User: Which surface of the plasmid maintenance system killer protein does this antibody Fv cover?

Target: MIKSWKHKGLQRFFETGSASGVNPNHVKRLRMRLQVIDQAEIIDDINLAGYRLHQLQGDRADTWSVSVSGNWRITFEFRDGDAYILNYEDYH

Starting design: VH: QVQLVQSGAEVKKPGASVKVSCKASGYTFTDGFMNWVRQATGQGLEWMGWIYPGKDMTGYAQKFQGRVTMTRNTSISTAYMELSSLRSEDTAVYYCARNSFDNDDDDLDYWGQGTTVTVSS VL: QSVLTQPPSVSAAPGQKVTISCSGSSSIIDRYKISWYQQLPGTAPKLLIYDNNKRPSGIPDRFSGSKSGTSATLGITGLQTGDEADYYCGTVLMSGRFYVVFGGGTKLTVL

This is the structural model for those sequences.
Amino acid sequence: MIKSWKHKGLQRFFETGSASGVNPNHVKRLRMRLQVIDQAEIIDDINLAGYRLHQLQGDRADTWSVSVSGNWRITFEFRDGDAYILNYEDYH
Amino acid sequence: QVQLVQSGAEVKKPGASVKVSCKASGYTFTDGFMNWVRQATGQGLEWMGWIYPGKDMTGYAQKFQGRVTMTRNTSISTAYMELSSLRSEDTAVYYCARNSFDNDDDDLDYWGQGTTVTVSS
Amino acid sequence: QSVLTQPPSVSAAPGQKVTISCSGSSSIIDRYKISWYQQLPGTAPKLLIYDNNKRPSGIPDRFSGSKSGTSATLGITGLQTGDEADYYCGTVLMSGRFYVVFGGGTKLTVL
């Protein structure tokens, strides 16, 4: 389950459907990716085609990343079937 | 290519249950969502819910919560929808439809042929 | 009422243009992608337009989609008798789990 959030617009989208805090062109991918993350029991459950699931490096080694579009990512920590500190970020 | 083939027509009495099957081929069954949509004669499309076959997880429309059960058998790539406590208002064509993988996950890009369920005394 | 509202019917002659509207709140129409489905008599629905204005392979370019403000629009040009069908708009919303909504449908009659 998703237990905590860094990005408030993403949290609001997941919980209420309000898309005012997210890019409209990402809404379809955000919805599916959030649903998969919420339901995952192990990290490999998120390893779907096109998600490009990977761990970040260095100071963020506890963080996983899935691709949304272009350089945009959902990032999160994942432990014991729960996801934490979900963020929605642009790399570059 | 992608094909969804549903079980045949059913006639049921009020209070019974019906279980409709949807066999998928031409894609990886566990990598997406399968939706169920019904349509009463002369009426519009009514979404009932989805199942995620990879994890046997479901999301039901509030109207059907407590009466609908969606399941799957991944070894034969088949999704099921069971509706209990049938009423005459449940007389409809029942469709399975998958979310699109090629165009993001919002669209129902392939549909089964439909299964007619008639509830009459 | 429905989250997405469509006129119950429209009609036009062969060769003409017709539009079918799908109305909703600006928070939905402006932010969410709209799809259109065609249901020919006695058949299952078929995806006709996705992502507001894109056509799946095999859908001719006389079918088009657009949206503005509180309305999405399906346009059909060069109308043929074979276009006589029910047309549904749809989208996918989120409330902890995703859920699908359809408009009420529009019956197109080609006269």
């Amino acid at each position: 389950m998703i237990k905590s959030w860094k990005h408030k617009g993403l949290q609001r989208f997941f919980e209420t459907g309000s898309a005012s805090g997210v890019n409209p062109n990402h809404v379809k991918r955000l919805r599916m990716r959030l649903q998969v993350i919420d339901q995952a029991e192990i990290i490999d459950d998120i390893n779907l085609a096109g998600y490009r699931l990977h761990q970040l490096q260095g100071d963020r080694a506890d963080t996983w990343s899935v691709s949304v579009s272009g350089n945009w990512r959902i990032t999160f920590e994942f432990r014991d079937g729960d996801a934490y500190i979900l963020n929605y970020e642009d790399y570059h | 290519q992608v094909q969804l083939v549903q079980s045949g027509a059913e006639v049921k009495k009020p209070g019974a249950s019906v279980k409709v099957s949807c066999k998928a081929s031409g894609y990886t069954f566990t990598d997406g969502f399968m939706n169920w949509v019904r349509q009463a004669t002369g009426q519009g499309l009514e979404w009932m819910g989805w199942i995620y076959p990879g994890k046997d997880m479901t999301g039901y429309a509030q109207k059907f919560q407590g009466r609908v059960t969606m399941t799957r058998n991944t070894s034969i790539s088949t999704a099921y929808m069971e509706l209990s406590s049938l009423r005459s208002e449940d007389t409809a064509v029942y469709y399975c439809a998958r979310n699109s993988f090629d165009n993001d996950d919002d669209d129902l890009d392939y549909w089964g042929q439909g299964t007619t369920v008639t509830v009459s005394s | 009422q429905s989250v997405l509202t469509q006129p119950p019917s429209v009609s036009a002659a062969p060769g003409q243009k017709v539009t079918i509207s799908c109305s909703g709140s600006s928070s939905i129409i402006d932010r969410y992608k709209i799809s259109w489905y065609q249901q020919l008599p006695g058949t299952a629905p078929k995806l006709l337009i996705y992502d507001n204005n894109k056509r799946p392979s095999g859908i001719p370019d006389r079918f088009s989609g657009s949206k503005s403000g509180t309305s999405a629009t399906l346009g059909i040009t060069g109308l043929q008798t074979g276009d006589e069908a029910d047309y549904y708009c749809g989208t996918v919303l989120m409330s902890g789990r995703f859920y699908v909504v359809f408009g009420g449908g529009t019956k197109l009659t080609v006269l």

Expert: It covers a mostly helical face, with adjoining loops, that mixes charged, polar and hydrophobic side chains. All structures and outcomes here are computed predictions, with no experiment behind them. HC and LC mark the antibody's heavy and light chains, each numbered sequentially, and residues without a chain label belong to the target. Each candidate is compared with its parent, the best design so far.

User: What does HC D106Y do?

Expert: HC D106Y is predicted to be harmless, with no real gain, so the parent stays. In CDR-H3, HC Asp106 lies against Lys28 and forms a salt bridge with Arg31, whereas tyrosine rests on Met32. New hydrophobic contact may offset the lost charge pairing.

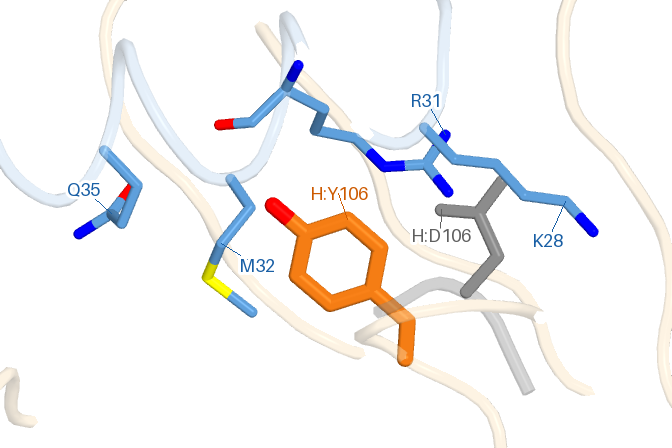
HC D106Y beside target Lys28, Arg31, Met32 and Gln35, with the old side chain gray, the new one orange and target residues blue. Dashes in these pictures mark polar contacts in a single prediction; the text goes by what most predictions agree on, which may be fewer bonds.

User: How about HC D105E/LC D30Y?

Expert: Predicted binding is much weaker. In the parent, HC Asp105 only grazes Lys28 and Met32, and LC Asp30 grazes Pro24. The candidate cannot be placed reliably, and those slight contacts do not explain why.

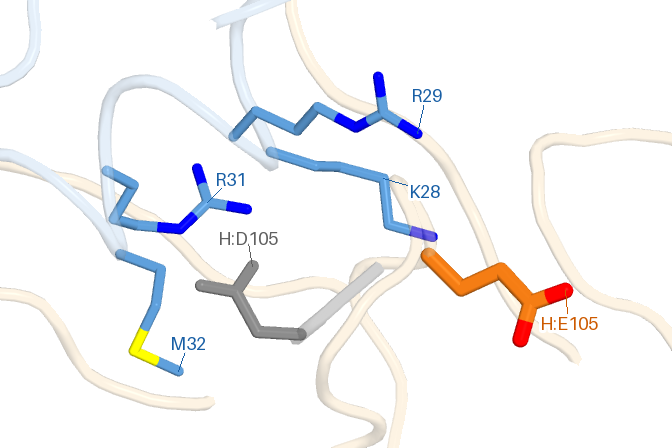
HC D105E, overlaid on the parent's pose, near target Lys28, Arg29, Arg31 and Met32.

User: And HC F33I?

Expert: This substitution is predicted to be harmful. HC Phe33 in CDR-H1 leans on Met32, while the isoleucine version has no dependable binding pose. Hydrophobic character alone seems insufficient here.

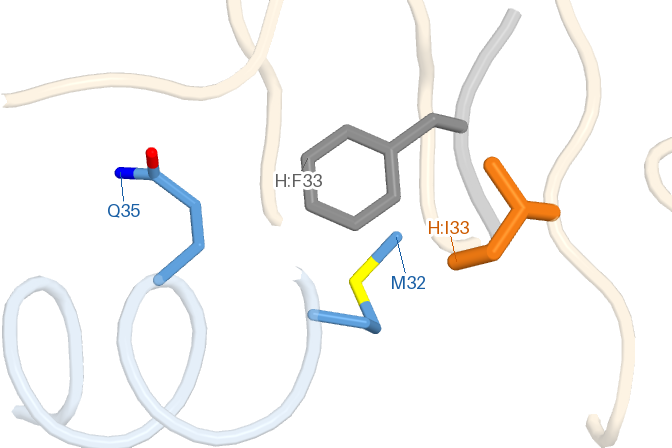
HC F33I with target Met32 and Gln35.

User: What happens with HC Y52L?

Expert: Predicted binding is much stronger, and this becomes the parent. HC Tyr52 in CDR-H2 hardly reaches Leu48, but leucine settles against it. Nearby, HC Trp50 gains contact with Gln39, HC Lys55 with Leu48 and HC Met57 with Val36, although LC Arg31 loses contacts at Ala19 and Ser20. The smaller aliphatic side chain probably lets the loop sit closer.

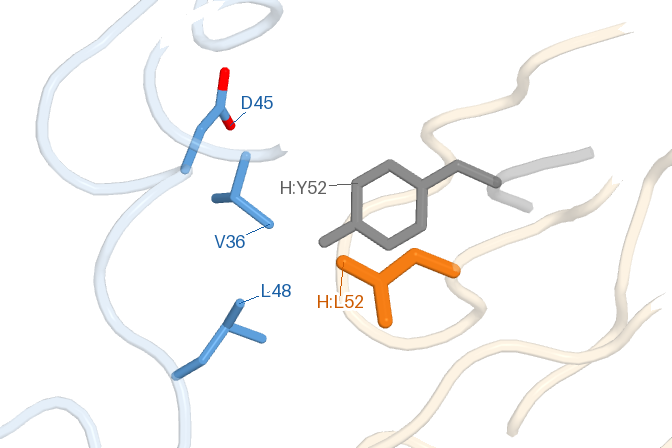
HC Y52L among target Val36, Asp45 and Leu48.

User: How does HC D31S/F33Y fare?

Expert: The pair is predicted to be harmful. HC Asp31 brushes Ala49, whereas serine holds no steady contact. HC Tyr33 meets Met32 as phenylalanine does. The added hydroxyl may be poorly accommodated, but either substitution could be responsible.

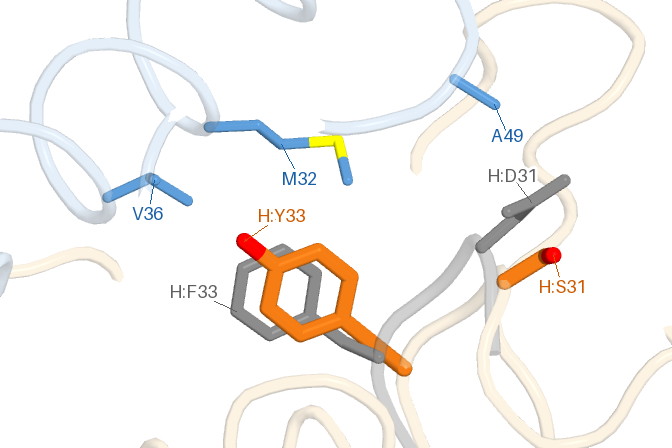
HC D31S/F33Y with target Met32, Val36 and Ala49.

User: What about HC F33T/LC R97D?

Expert: Together they are predicted to be helpful, and both carry forward. HC Thr33 largely gives up Met32, which HC Phe101 now contacts, and HC Asn103 gains a hydrogen bond to Lys28, though CDR-H2 loses some contacts. LC position 97 in CDR-L3 only skims Gln35 either way. Threonine may make room for CDR-H3, or removing arginine may suit this basic patch; the effects cannot be separated.

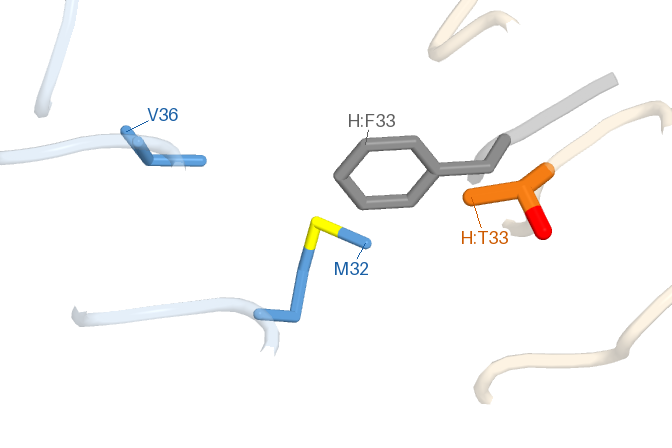
HC F33T beside target Met32 and Val36.

User: And HC L52W/D104Y?

Expert: Predicted binding becomes far weaker. The parent sets HC Leu52 against Leu48 and pairs HC Asp104 with Arg29, while the candidate has no trustworthy pose. Crowding by tryptophan and loss of the salt bridge are both plausible causes.

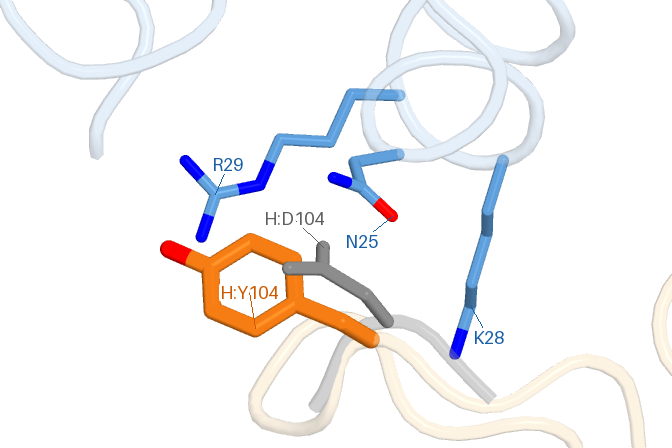
HC D104Y, superimposed on the parent's pose, with target Asn25, Lys28 and Arg29.

User: What comes of HC L52Y/LC V92L?

Expert: This combination is predicted to be very harmful. It replaces the leucine facing Leu48 and enlarges LC Val92, which lies against Arg31 and hydrogen-bonds to it through the backbone. No reliable pose emerges. Restoring tyrosine probably hurts, given the HC Y52L result, but the light-chain substitution may contribute.

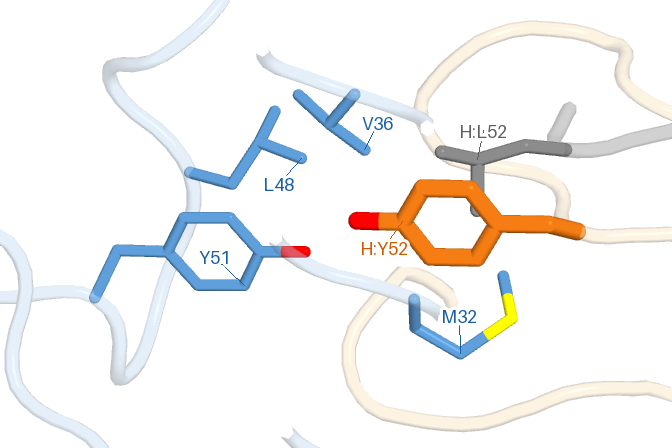
HC L52Y with target Met32, Val36, Leu48 and Tyr51.

User: How does LC Y32N/V100N compare?

Expert: Predicted binding is stronger, making this the new parent. LC Tyr32 in CDR-L1 contacts Val27 and hydrogen-bonds to the Gly17 backbone; asparagine bonds to Arg31 instead. LC Met94 gains contact with Gly17, while HC Asn103 loses a hydrogen bond to Lys28. LC position 100 has no stable target contact either way, so LC Asn32 is the likelier contributor, though it is not isolated.

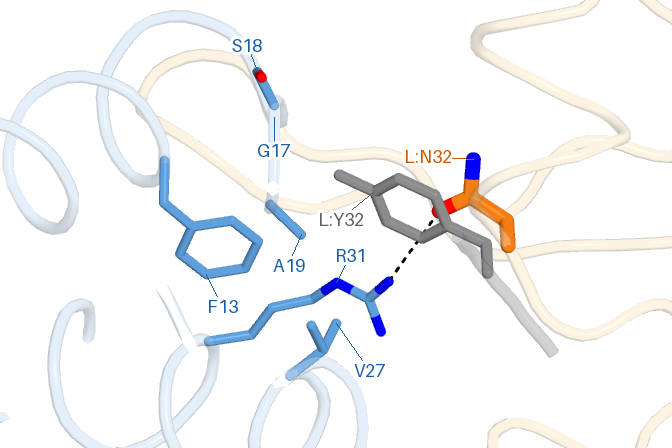
LC Y32N among target Phe13, Gly17, Ser18, Ala19, Val27 and Arg31.

User: What does LC D97S do?

Expert: Predicted binding is essentially unchanged, and the parent keeps aspartate. Both residues make only glancing contact with Gln35, suggesting that a negative charge is not required here.

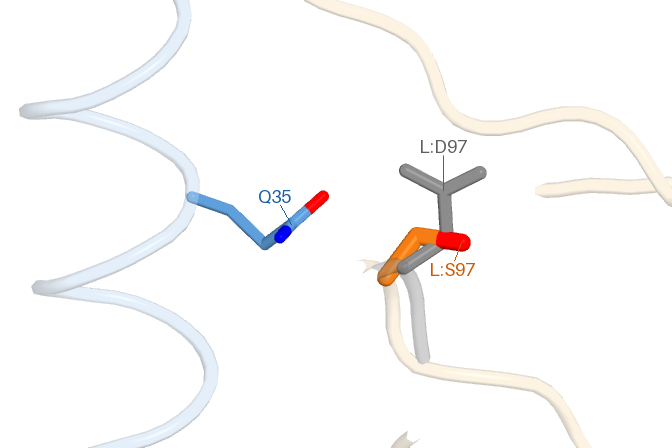
LC D97S beside target Gln35.

User: And HC F101W?

Expert: It is predicted to be harmful. HC Phe101 rests on Met32; tryptophan keeps that contact and adds Leu48 and Tyr51, while HC Lys55 gains a salt bridge to Asp44. The contacts do not explain the decline, so touching more surface is no guarantee of improvement.

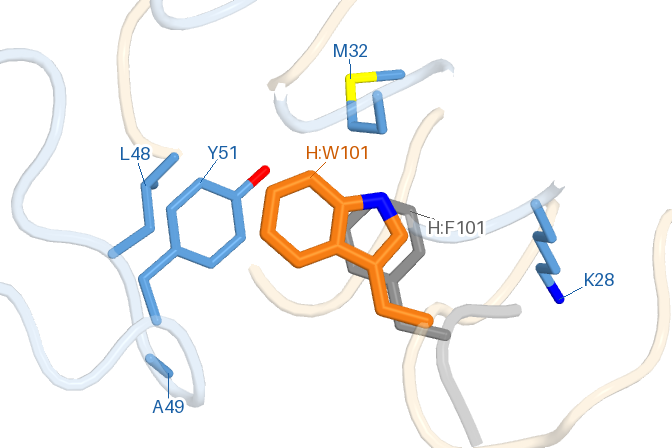
HC F101W with target Lys28, Met32, Leu48, Ala49 and Tyr51.

User: What about LC M94Y?

Expert: LC M94Y gives much weaker predicted binding. Both residues contact Phe13, Phe14, Gly17 and Arg31, with the same backbone hydrogen bond to Gly17. The contacts offer no explanation, although flexible methionine may fit this site better than a rigid ring.

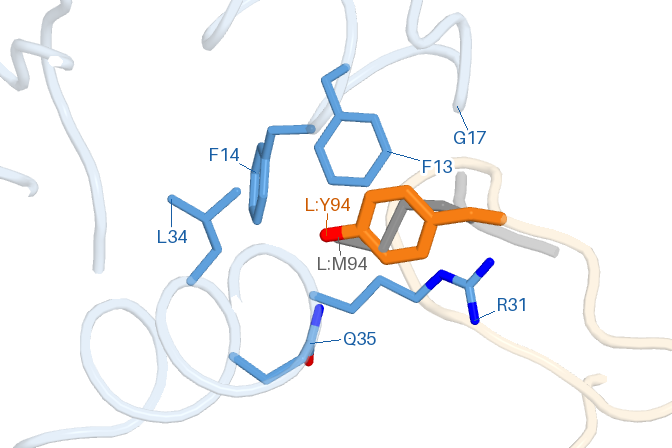
LC M94Y among target Phe13, Phe14, Gly17, Arg31, Leu34 and Gln35.

User: How does HC L52Y/LC R31A turn out?

Expert: The pair is predicted to be strongly harmful. HC Tyr52 keeps leucine's contact with Leu48 and adds Met32. LC Arg31 only brushes Ser18 and Ser20, alanine brushes Ala19, and LC Met94 loses its packing against Gly17. The result fits a preference for leucine at HC position 52 without excluding a cost from the alanine.

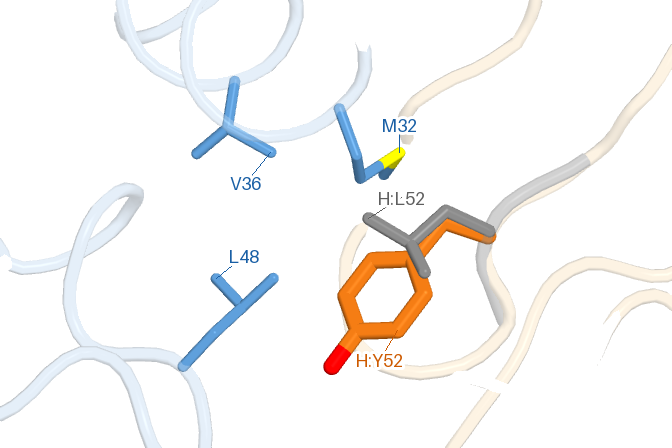
HC L52Y near target Met32, Val36 and Leu48.

User: What happens with HC N99Y?

Expert: Predicted binding is weaker. HC Asn99 in CDR-H3 hydrogen-bonds to Lys28, which tyrosine scarcely touches. Losing that polar partner probably outweighs a new contact between HC Thr33 and Met32.

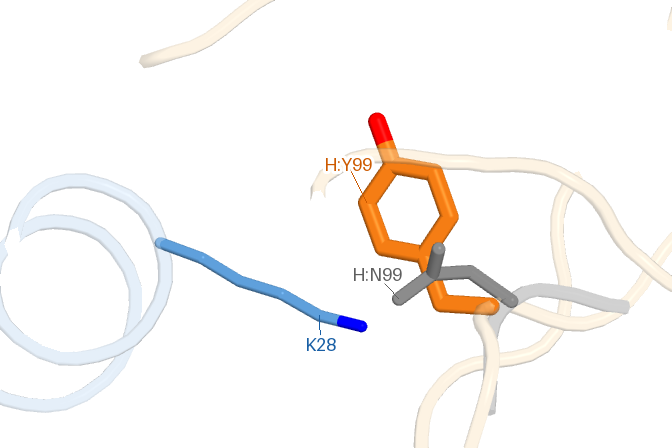
HC N99Y beside target Lys28.

User: And LC G96I?

Expert: This substitution is predicted to be very harmful. The backbone of LC Gly96 hydrogen-bonds to Gln35 and to the Phe14 backbone. Isoleucine makes only marginal contacts, and the bonds from LC Met94 to Gly17 and HC Asn99 to Lys28 also disappear. Glycine likely permits a loop shape that a branched residue resists.

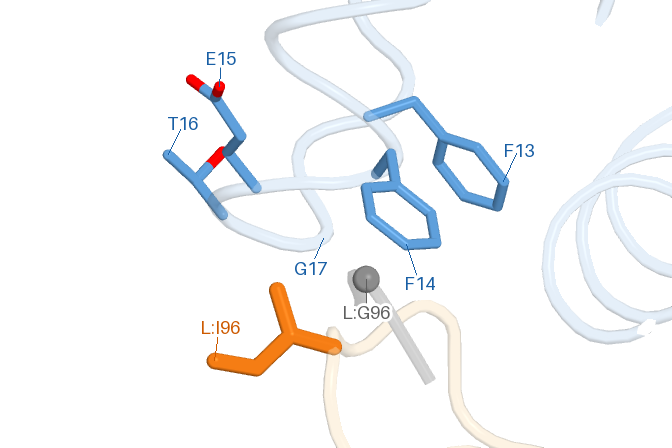
LC G96I, with the parent overlaid on the candidate's pose, near target Phe13, Phe14, Glu15, Thr16 and Gly17.

User: What does HC M57I/N103T do?

Expert: It leaves predicted binding weaker. HC position 57 still contacts Val36 and Gln39, and HC position 103 keeps its backbone bond to Lys28. These unchanged contacts do not reveal which substitution costs more, or why.

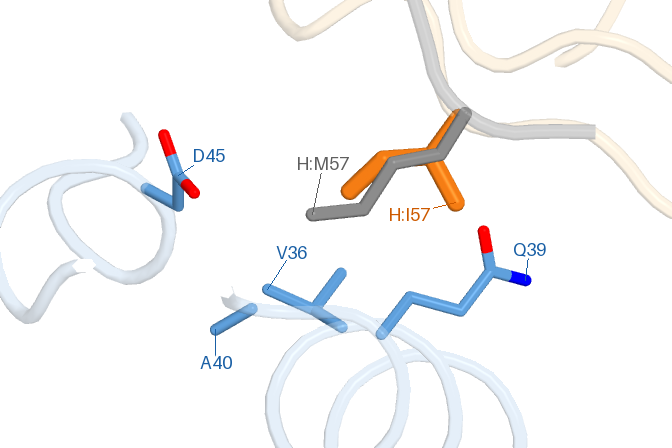
HC M57I with target Val36, Gln39, Ala40 and Asp45.

User: Which design is best overall?

Expert: The one carrying HC F33T/Y52L and LC Y32N/R97D/V100N. Its predicted binding is much stronger than the starting design's, and its interface is modelled with confidence.

Final design: VH: QVQLVQSGAEVKKPGASVKVSCKASGYTFTDGTMNWVRQATGQGLEWMGWILPGKDMTGYAQKFQGRVTMTRNTSISTAYMELSSLRSEDTAVYYCARNSFDNDDDDLDYWGQGTTVTVSS VL: QSVLTQPPSVSAAPGQKVTISCSGSSSIIDRNKISWYQQLPGTAPKLLIYDNNKRPSGIPDRFSGSKSGTSATLGITGLQTGDEADYYCGTVLMSGDFYNVFGGGTKLTVL

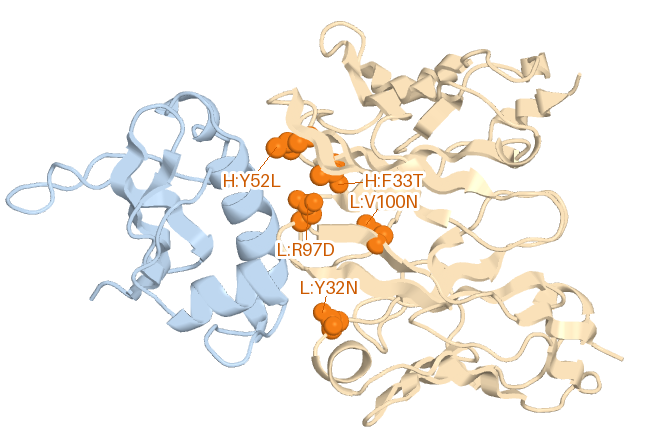
The final complex, with the target pale blue, the binder pale orange and side chains that differ from the start as orange spheres.

User: What does this target want from a binder?

Expert: The predictions favor well-fitted hydrophobic side chains over Met32, Val36 and Leu48. HC Leu52 has the clearest support, joined by HC Phe101, HC Trp50 and HC Met57. The target's basic residues take polar or acidic partners: HC Asn99 and the CDR-H3 backbone for Lys28, HC Asp104 for Arg29, and LC Asn32 and HC Asp106 for Arg31, though the starting design tolerates tyrosine at HC position 106. Around Phe13, Phe14 and Gly17, they favor flexible LC Met94 and tiny LC Gly96, with LC Val92 and LC Phe98 against nearby Arg31. LC position 97 accepts aspartate or serine.

They disfavor added bulk at the closely fitted positions: aromatic rings at HC position 52, tyrosine at HC position 99 or LC position 94, tryptophan at HC position 101, and isoleucine in place of LC Gly96.